# Substitutions in a minibinder against a Staphylococcus aureus SGNH/GDSL hydrolase

The binder covered a broad surface of the target, an SGNH/GDSL hydrolase family protein from Staphylococcus aureus, represented by a sequence that may be a single domain. This surface comprised the N-terminal segment, several largely hydrophobic strands, and the adjoining helices and loops. All structures and effects on binding are computational estimates, and none has been tested experimentally.

Target sequence: KAKTTTLARGGATMATVPIGKEAVENSIYRQAEQIRGDLIILQGTDDDWLHGYWAGVPIGTDKTDTKTFYGAFCSAIEVIRKNNPASKILVMTATRQCPMSGTTIRRKDTDKNKLGLTLEDYVNAQILACSELDVPVYDAYHTDYFKPYNPAFRKSSMPDGLHPNERGHEVI

Starting binder, 69 residues: MSEIEILEQRPNFLRVRLELDDDDYVEIEIELGLDEDGDPSITSVFEDSQNSDGPPRVYVINNSRRSDH

In the starting model, the binder's last strand (residues 58–62) formed backbone hydrogen bonds with target residues 3–7 and 39–43. Its earlier strands lay against target Lys88, Leu90, Pro136, Tyr138 and neighboring aromatic residues. A script chose the substitutions, and each candidate was made from and compared with the working design, the best one up to that point. Below, residues belong to the binder unless assigned to the target.

1. With Pro11→Leu/Leu34→Phe, the binder was predicted to bind far less strongly. Pro11, in a loop, had rested against target Tyr145, while Leu34, in the third strand, had contacted target Phe153, Ser157 and Met158. The candidate could not be placed reliably on the target, so its contacts were unknown. Loss of proline's rigidity or crowding by phenylalanine may have been responsible. The starting binder remained the working design.

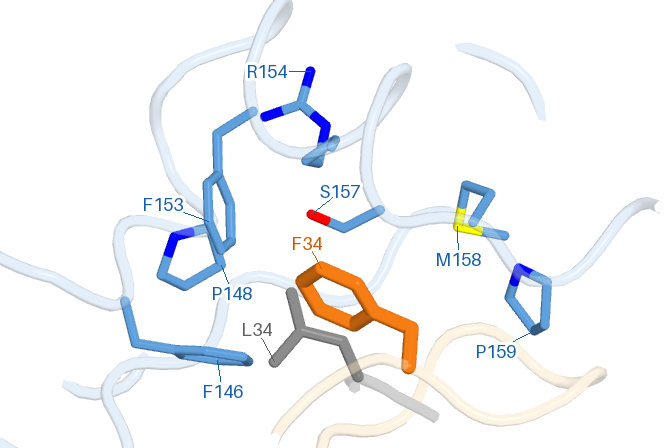
Leu34→Phe near target Phe153, Ser157 and Met158, with the old side chain in gray, the new one in orange and target residues in blue. Only one of the repeated predictions is pictured each time, with dashes for its possible hydrogen bonds; the description keeps to bonds found in a majority of the models.

2. Under Leu18→Val, predicted affinity went up. Leu18, in the second strand, had contacted target Lys88; valine kept that contact and added target Leu39. Its compact, β-branched side chain favors strands and may have fitted this site better. Elsewhere, Asp39 was no longer close to the like-charged target Asp46, although contacts with target Ala2 and Leu7 were lost. Val18 was carried forward.

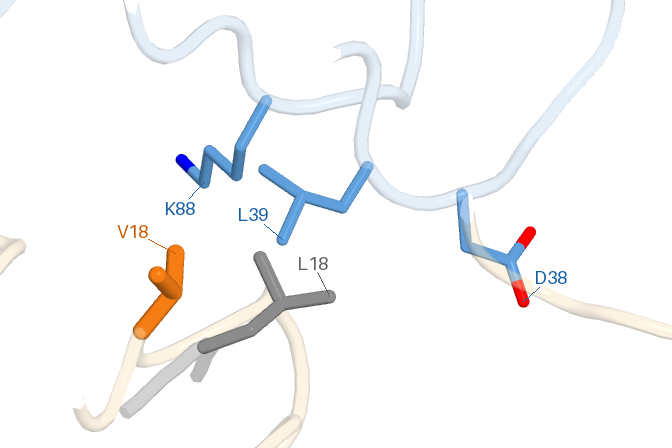
Leu18→Val with target Asp38, Leu39 and Lys88.

3. In predicted binding, Leu20→Ile/Asp37→Tyr/Arg65→Asn left the binder on par with the working design. Ile20 retained the second strand's contact with target Lys88 and added target Asp38. In the loops, Tyr37 lost a backbone hydrogen bond to target Arg106, whereas Asn65 gained one to target Gly11, which arginine had only grazed. These gains and losses may have canceled, and the substitutions were not kept.

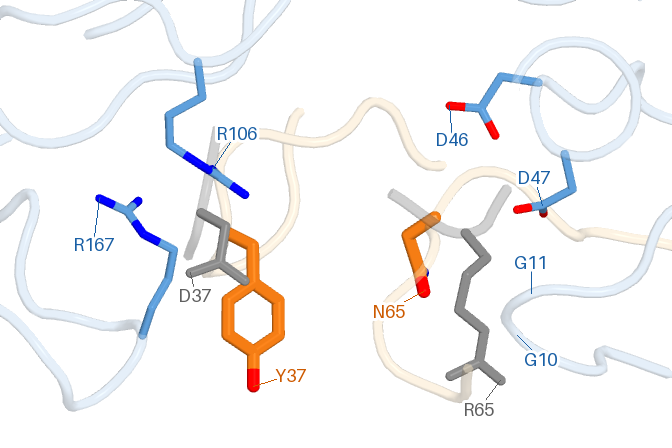
Arg65→Asn and Asp37→Tyr with target Gly11, Asp46, Asp47 and Arg106.

4. For modeled binding, Tyr59→Gly/Asn63→Asp was beneficial. Gly59, in the last strand, gave up tyrosine's contact with target Ile35 but preserved the backbone hydrogen bonds to target Leu39 and Ile41. Loop residue 63 exchanged contacts with target Ala12 and Ile28 for target Thr6 and Ala8, and Asn62 gained a backbone hydrogen bond to target Gln31. Removing the ring may have let the strand settle more closely, although neither substitution was tested alone. Both entered the working design.

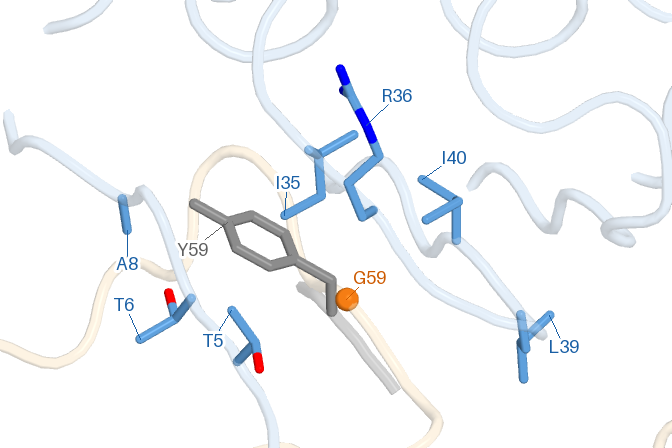
Tyr59→Gly with target Ile35, Leu39 and Ile40.

5. The Val18→Phe/Glu36→Ser mutant looked like a step backward in the prediction. Phe18 kept valine's contacts with target Leu39 and Lys88 and also reached target Leu90. Loop residue 36 had only marginal contact with target Met158 and Pro159 in either form. Farther away, Asn62 lost hydrogen bonds to the backbone of target Gln43 and Gly44 while gaining other contacts. The larger ring may have shifted the binder, and the candidate was set aside.

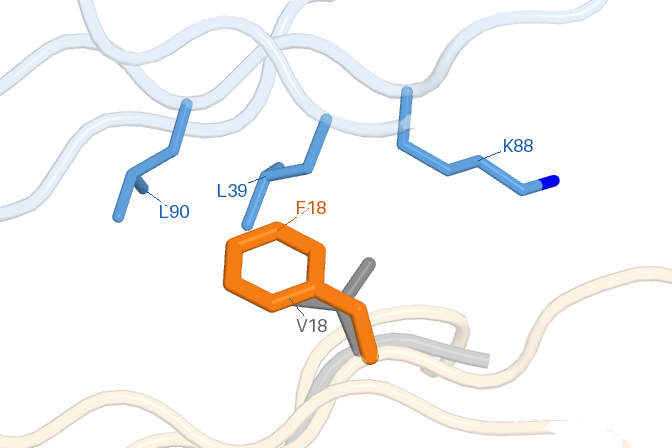
Val18→Phe with target Leu39, Lys88 and Leu90.

6. With Pro11→Trp, the binder was expected to bind less strongly. Proline had contacted target Tyr145 and Phe153; tryptophan kept the latter but traded Tyr145 for target Ser156 and Ser157. Neighboring Asn12 lost its hydrogen bond to target Ser157, and Asp63 came near the like-charged target Asp46. This single substitution suggested that the loop was better served by a small, rigid residue. Pro11 was retained.

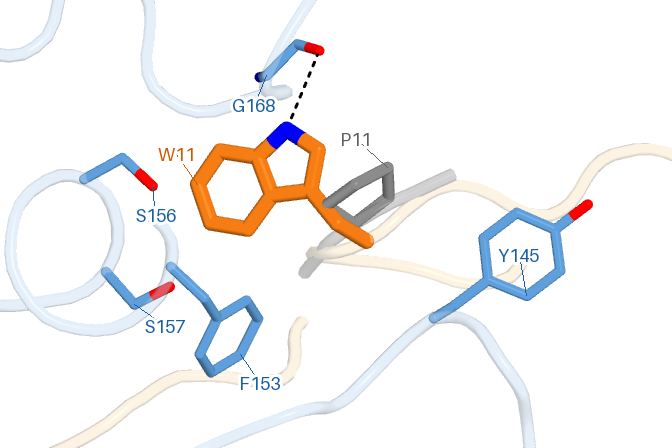
Pro11→Trp with target Tyr145, Phe153, Ser156 and Ser157.

7. Under Asp21→Leu/Phe46→Met, predicted affinity held steady. Leu21, in the second strand, lost aspartate's salt bridge with target Lys88 and only brushed target Ala86. Met46, in the fourth strand, made a looser contact with target Lys1 than phenylalanine had. Neither original interaction appeared essential, possibly because exposed lysines are mobile and well solvated. The working design was unchanged.

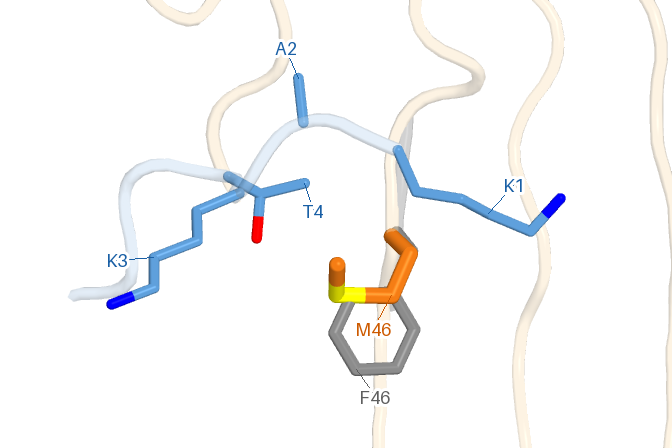
Phe46→Met with target Lys1, Ala2 and Thr4.

8. In terms of computed binding, Val18→Phe/Phe46→Glu made the binder far inferior to the working design. Phe18 again reached target Leu90, this time losing target Lys88. Glu46 stayed against target Lys1 and added a salt bridge to it, yet Asn62 once more lost its hydrogen bonds to the backbone of target Gln43 and Gly44. That recurrence pointed toward Phe18, although glutamate may have added to the penalty. Neither substitution was kept.

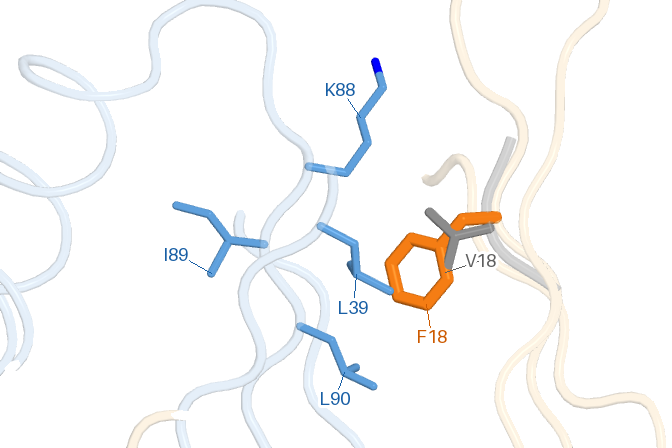
Val18→Phe with target Leu39, Lys88 and Leu90.

9. For predicted binding, Gly33→Phe/Gly59→Val was harmful. Residue 33, in the third strand, stayed at the fringe of target Phe146 and Ser157. Val59 kept the backbone pairing and restored contact with target Ile35, but Val61's predecessor at that position, Ile61, lost target Leu42, and Asn62 lost its hydrogen bond to target Gln31. As with the original tyrosine, a side chain at 59 may have held the strand away, though Phe33 could also have contributed. Both glycines were retained.

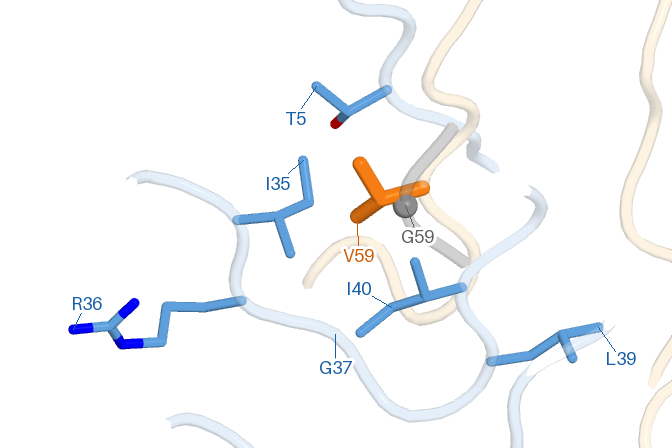
Gly59→Val with target Thr5, Ile35, Leu39 and Ile40.

10. The Arg66→Asn mutant looked like a wash in the model. Arg66, in the C-terminal tail, had no persistent contact with the target, whereas asparagine lay against target Asp46. A contact made by a presumably flexible tail seemed to add little, and the substitution was not adopted.

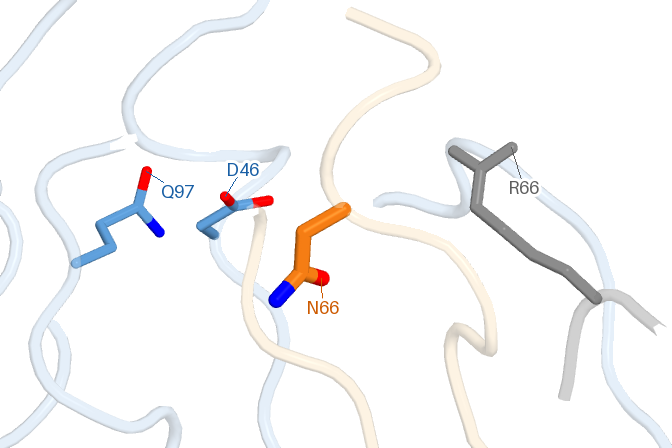
Arg66→Asn with target Asp46 and Gln97, the old binder superimposed on the new pose.

11. With Ile61→Val/Asn62→Ser/Ser64→Lys, the binder was predicted to bind more strongly. At the end of the last strand, Val61 lost target Ala32, Ile40 and Ile80 but kept target Ile28, Gln31, Ile35 and Leu42, along with its backbone pairing. Ser62 still hydrogen-bonded to target Gln31 and Gln43 and added a backbone bond to target Arg9. Lys64 replaced serine's slight contact with target Gln43 by a salt bridge with target Asp46, and Asp63 gained hydrogen bonds to target Gln43 and Thr45. Extended pairing and charge complementarity were both plausible causes, and all three substitutions were carried forward.

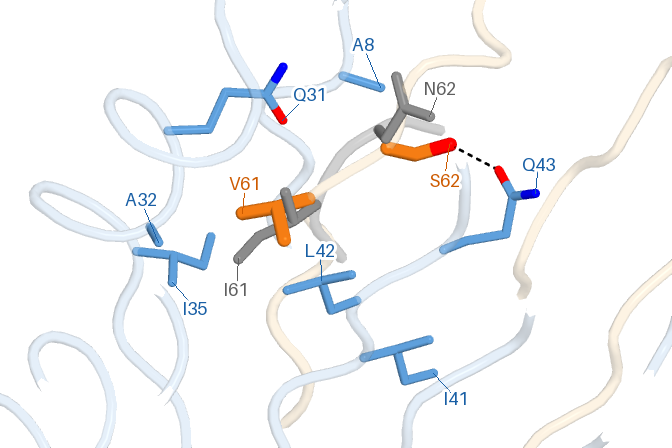
Ile61→Val and Asn62→Ser with target Ala8, Gln31, Ile35, Leu42 and Gln43.

12. Under Ile6→Ala/Glu47→Ala/Arg57→Met, predicted affinity went down sharply. Ala6, in the first strand, scarcely reached target Tyr138, against which isoleucine had rested. Met57, just before the last strand, kept its backbone bonds but lost arginine's close fit against target Asp38, while residue 47 remained marginal. Elsewhere, Glu29 lost a salt bridge with target Lys1, and Leu34 lost target Phe153. Reduced cover of the tyrosine and removal of a positive charge beside the aspartate were both possible causes. The candidate was discarded.

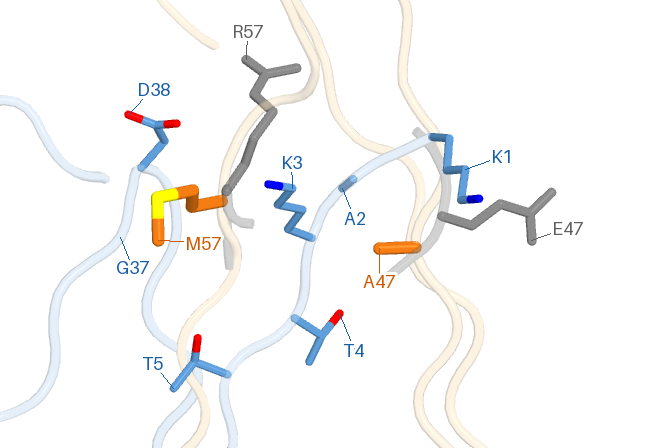
Arg57→Met and Glu47→Ala with target Lys1, Ala2, Thr4 and Asp38.

13. In modeled binding, Pro40→Ala/Ile42→Val/Ser67→Val left the binder inferior to the working design. In the fourth strand, Ala40 kept target Phe146 but lost target Gln97, and Val42 preserved the contact with target Gln43. Tail residue 67 had no lasting contact before or after. Leu34 also lost its backbone bond to target Ser157, suggesting that the smaller strand residues loosened this region. None of the substitutions was kept.

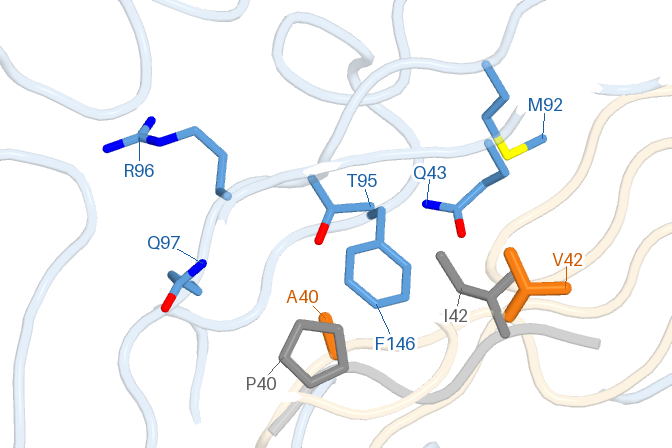
Pro40→Ala and Ile42→Val with target Gln43, Gln97 and Phe146.

14. For computed binding, Ser2→Pro/Ile4→Trp was beneficial. Residue 2 made no stable target contact in either form. Trp4, in the first strand, retained isoleucine's contacts with target Leu90 and Pro136 and extended to target Val137 and Tyr138, although Ile30 lost target Met92. The broad indole ring probably suited this hydrophobic patch, but an indirect effect of proline could not be excluded. Both substitutions joined the working design.

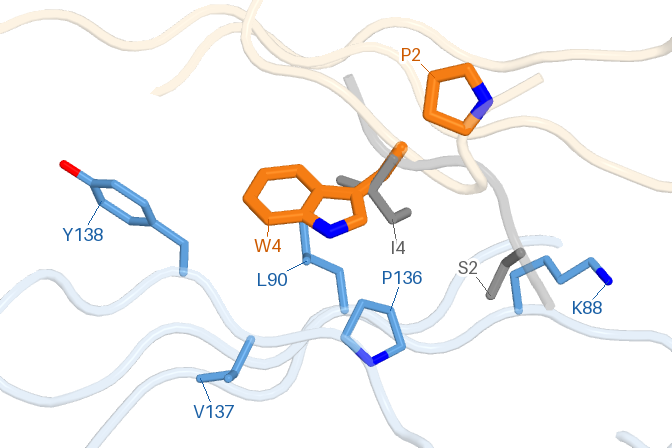
Ile4→Trp and Ser2→Pro with target Leu90, Pro136, Val137 and Tyr138.

15. The Asp37→Glu/Ser52→Ala mutant appeared to be a wash for predicted binding. Glu37 kept the backbone bond to target Met100 and added a salt bridge with target Arg106. Loop residue 52 went from no regular contact to a slight one with target Ala2. The new ion pair may have been too exposed to matter, and the working design stayed as it was.

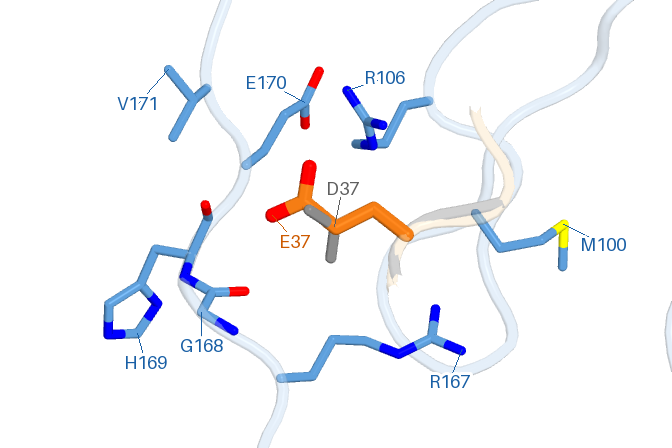
Asp37→Glu with target Met100 and Arg106.

16. With Val18→Phe/Asp37→Glu/Pro56→Leu, the binder was expected to bind far less strongly. Phe18 again added target Leu90, while Trp4 lost target Val137 and Tyr138, suggesting that the two rings competed for space. Glu37 kept its backbone bond to target Met100 but formed no salt bridge. Leu56, in the loop before the last strand, exchanged proline's contact with target Thr4 for target Asp38 and a backbone bond to target Lys3. Since Glu37 had been tolerated in candidate 15, the other substitutions were the likelier causes. None was adopted.

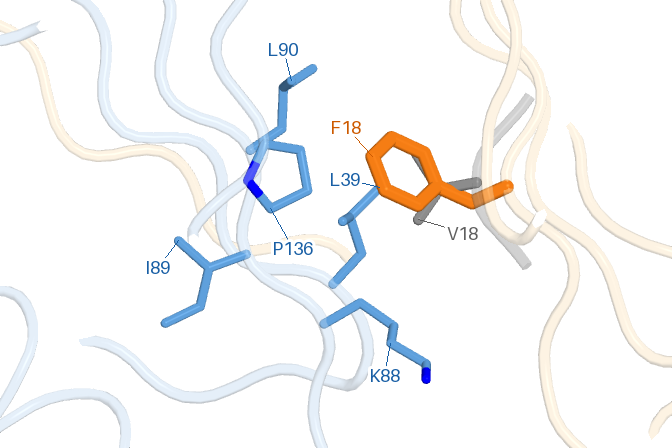
Val18→Phe with target Leu39, Lys88, Leu90 and Pro136.

17. Under Gln9→Val/Pro56→Leu, predicted affinity fell steeply. Val9, in the first strand, kept target Tyr145 but lost glutamine's contact and hydrogen bond with target Tyr138. Nearby, Pro11 lost target Phe153, and Asn12 lost its bond to target Ser157. Leu56 made the same exchange as in candidate 16. Loss of a polar anchor or of proline's constraint on the loop could each have contributed, and the candidate was set aside.

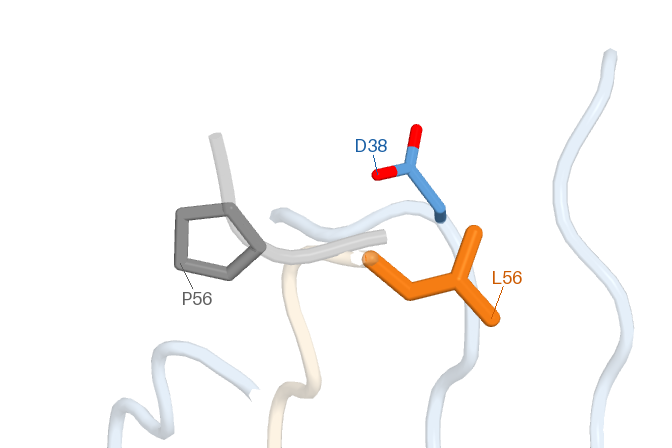
Pro56→Leu with target Asp38, the old binder superimposed on the new pose.

Candidate 14 was the best design overall, combining Ser2→Pro/Ile4→Trp/Leu18→Val/Tyr59→Gly/Ile61→Val/Asn62→Ser/Asn63→Asp/Ser64→Lys. It was predicted to bind far better than the starting binder, and its interface was modeled with confidence.

Final binder: MPEWEILEQRPNFLRVRVELDDDDYVEIEIELGLDEDGDPSITSVFEDSQNSDGPPRVGVVSDKRRSDH

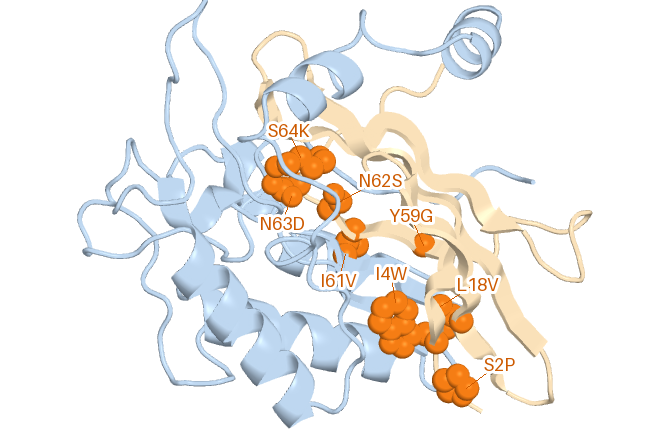
The whole final complex, with the target in pale blue, the binder in pale orange and side chains that differ from the start as orange spheres.

The predictions favored a binder whose residues 57–63 paired through the backbone with the target's N-terminal segment and its Asp38–Gln43 stretch. Compact side chains suited this region (Gly59, Val61 and Ser62), flanked by positive charges at Arg57 and Lys64 facing target Asp38 and Asp46. On the hydrophobic surface around target Leu90, Pro136 and Tyr138, the models favored a large aromatic residue at 4, an aliphatic one at 6 and a hydrogen-bonding glutamine at 9, with a small branched residue at 18 beside target Leu39 and Lys88. Pro11, Leu34 and Pro40 covered target Phe153 and Phe146.

The predictions argued against bulk at 11, 18 and 59, against shortening Ile6, and against replacing Pro40 or Pro56. Of these, only position 11 was tested in isolation, and Leu18→Val was the only isolated gain. Changes to contacts at positions 21 and 37 or in the tail had little predicted effect, and added contacts did not help when established ones were lost elsewhere.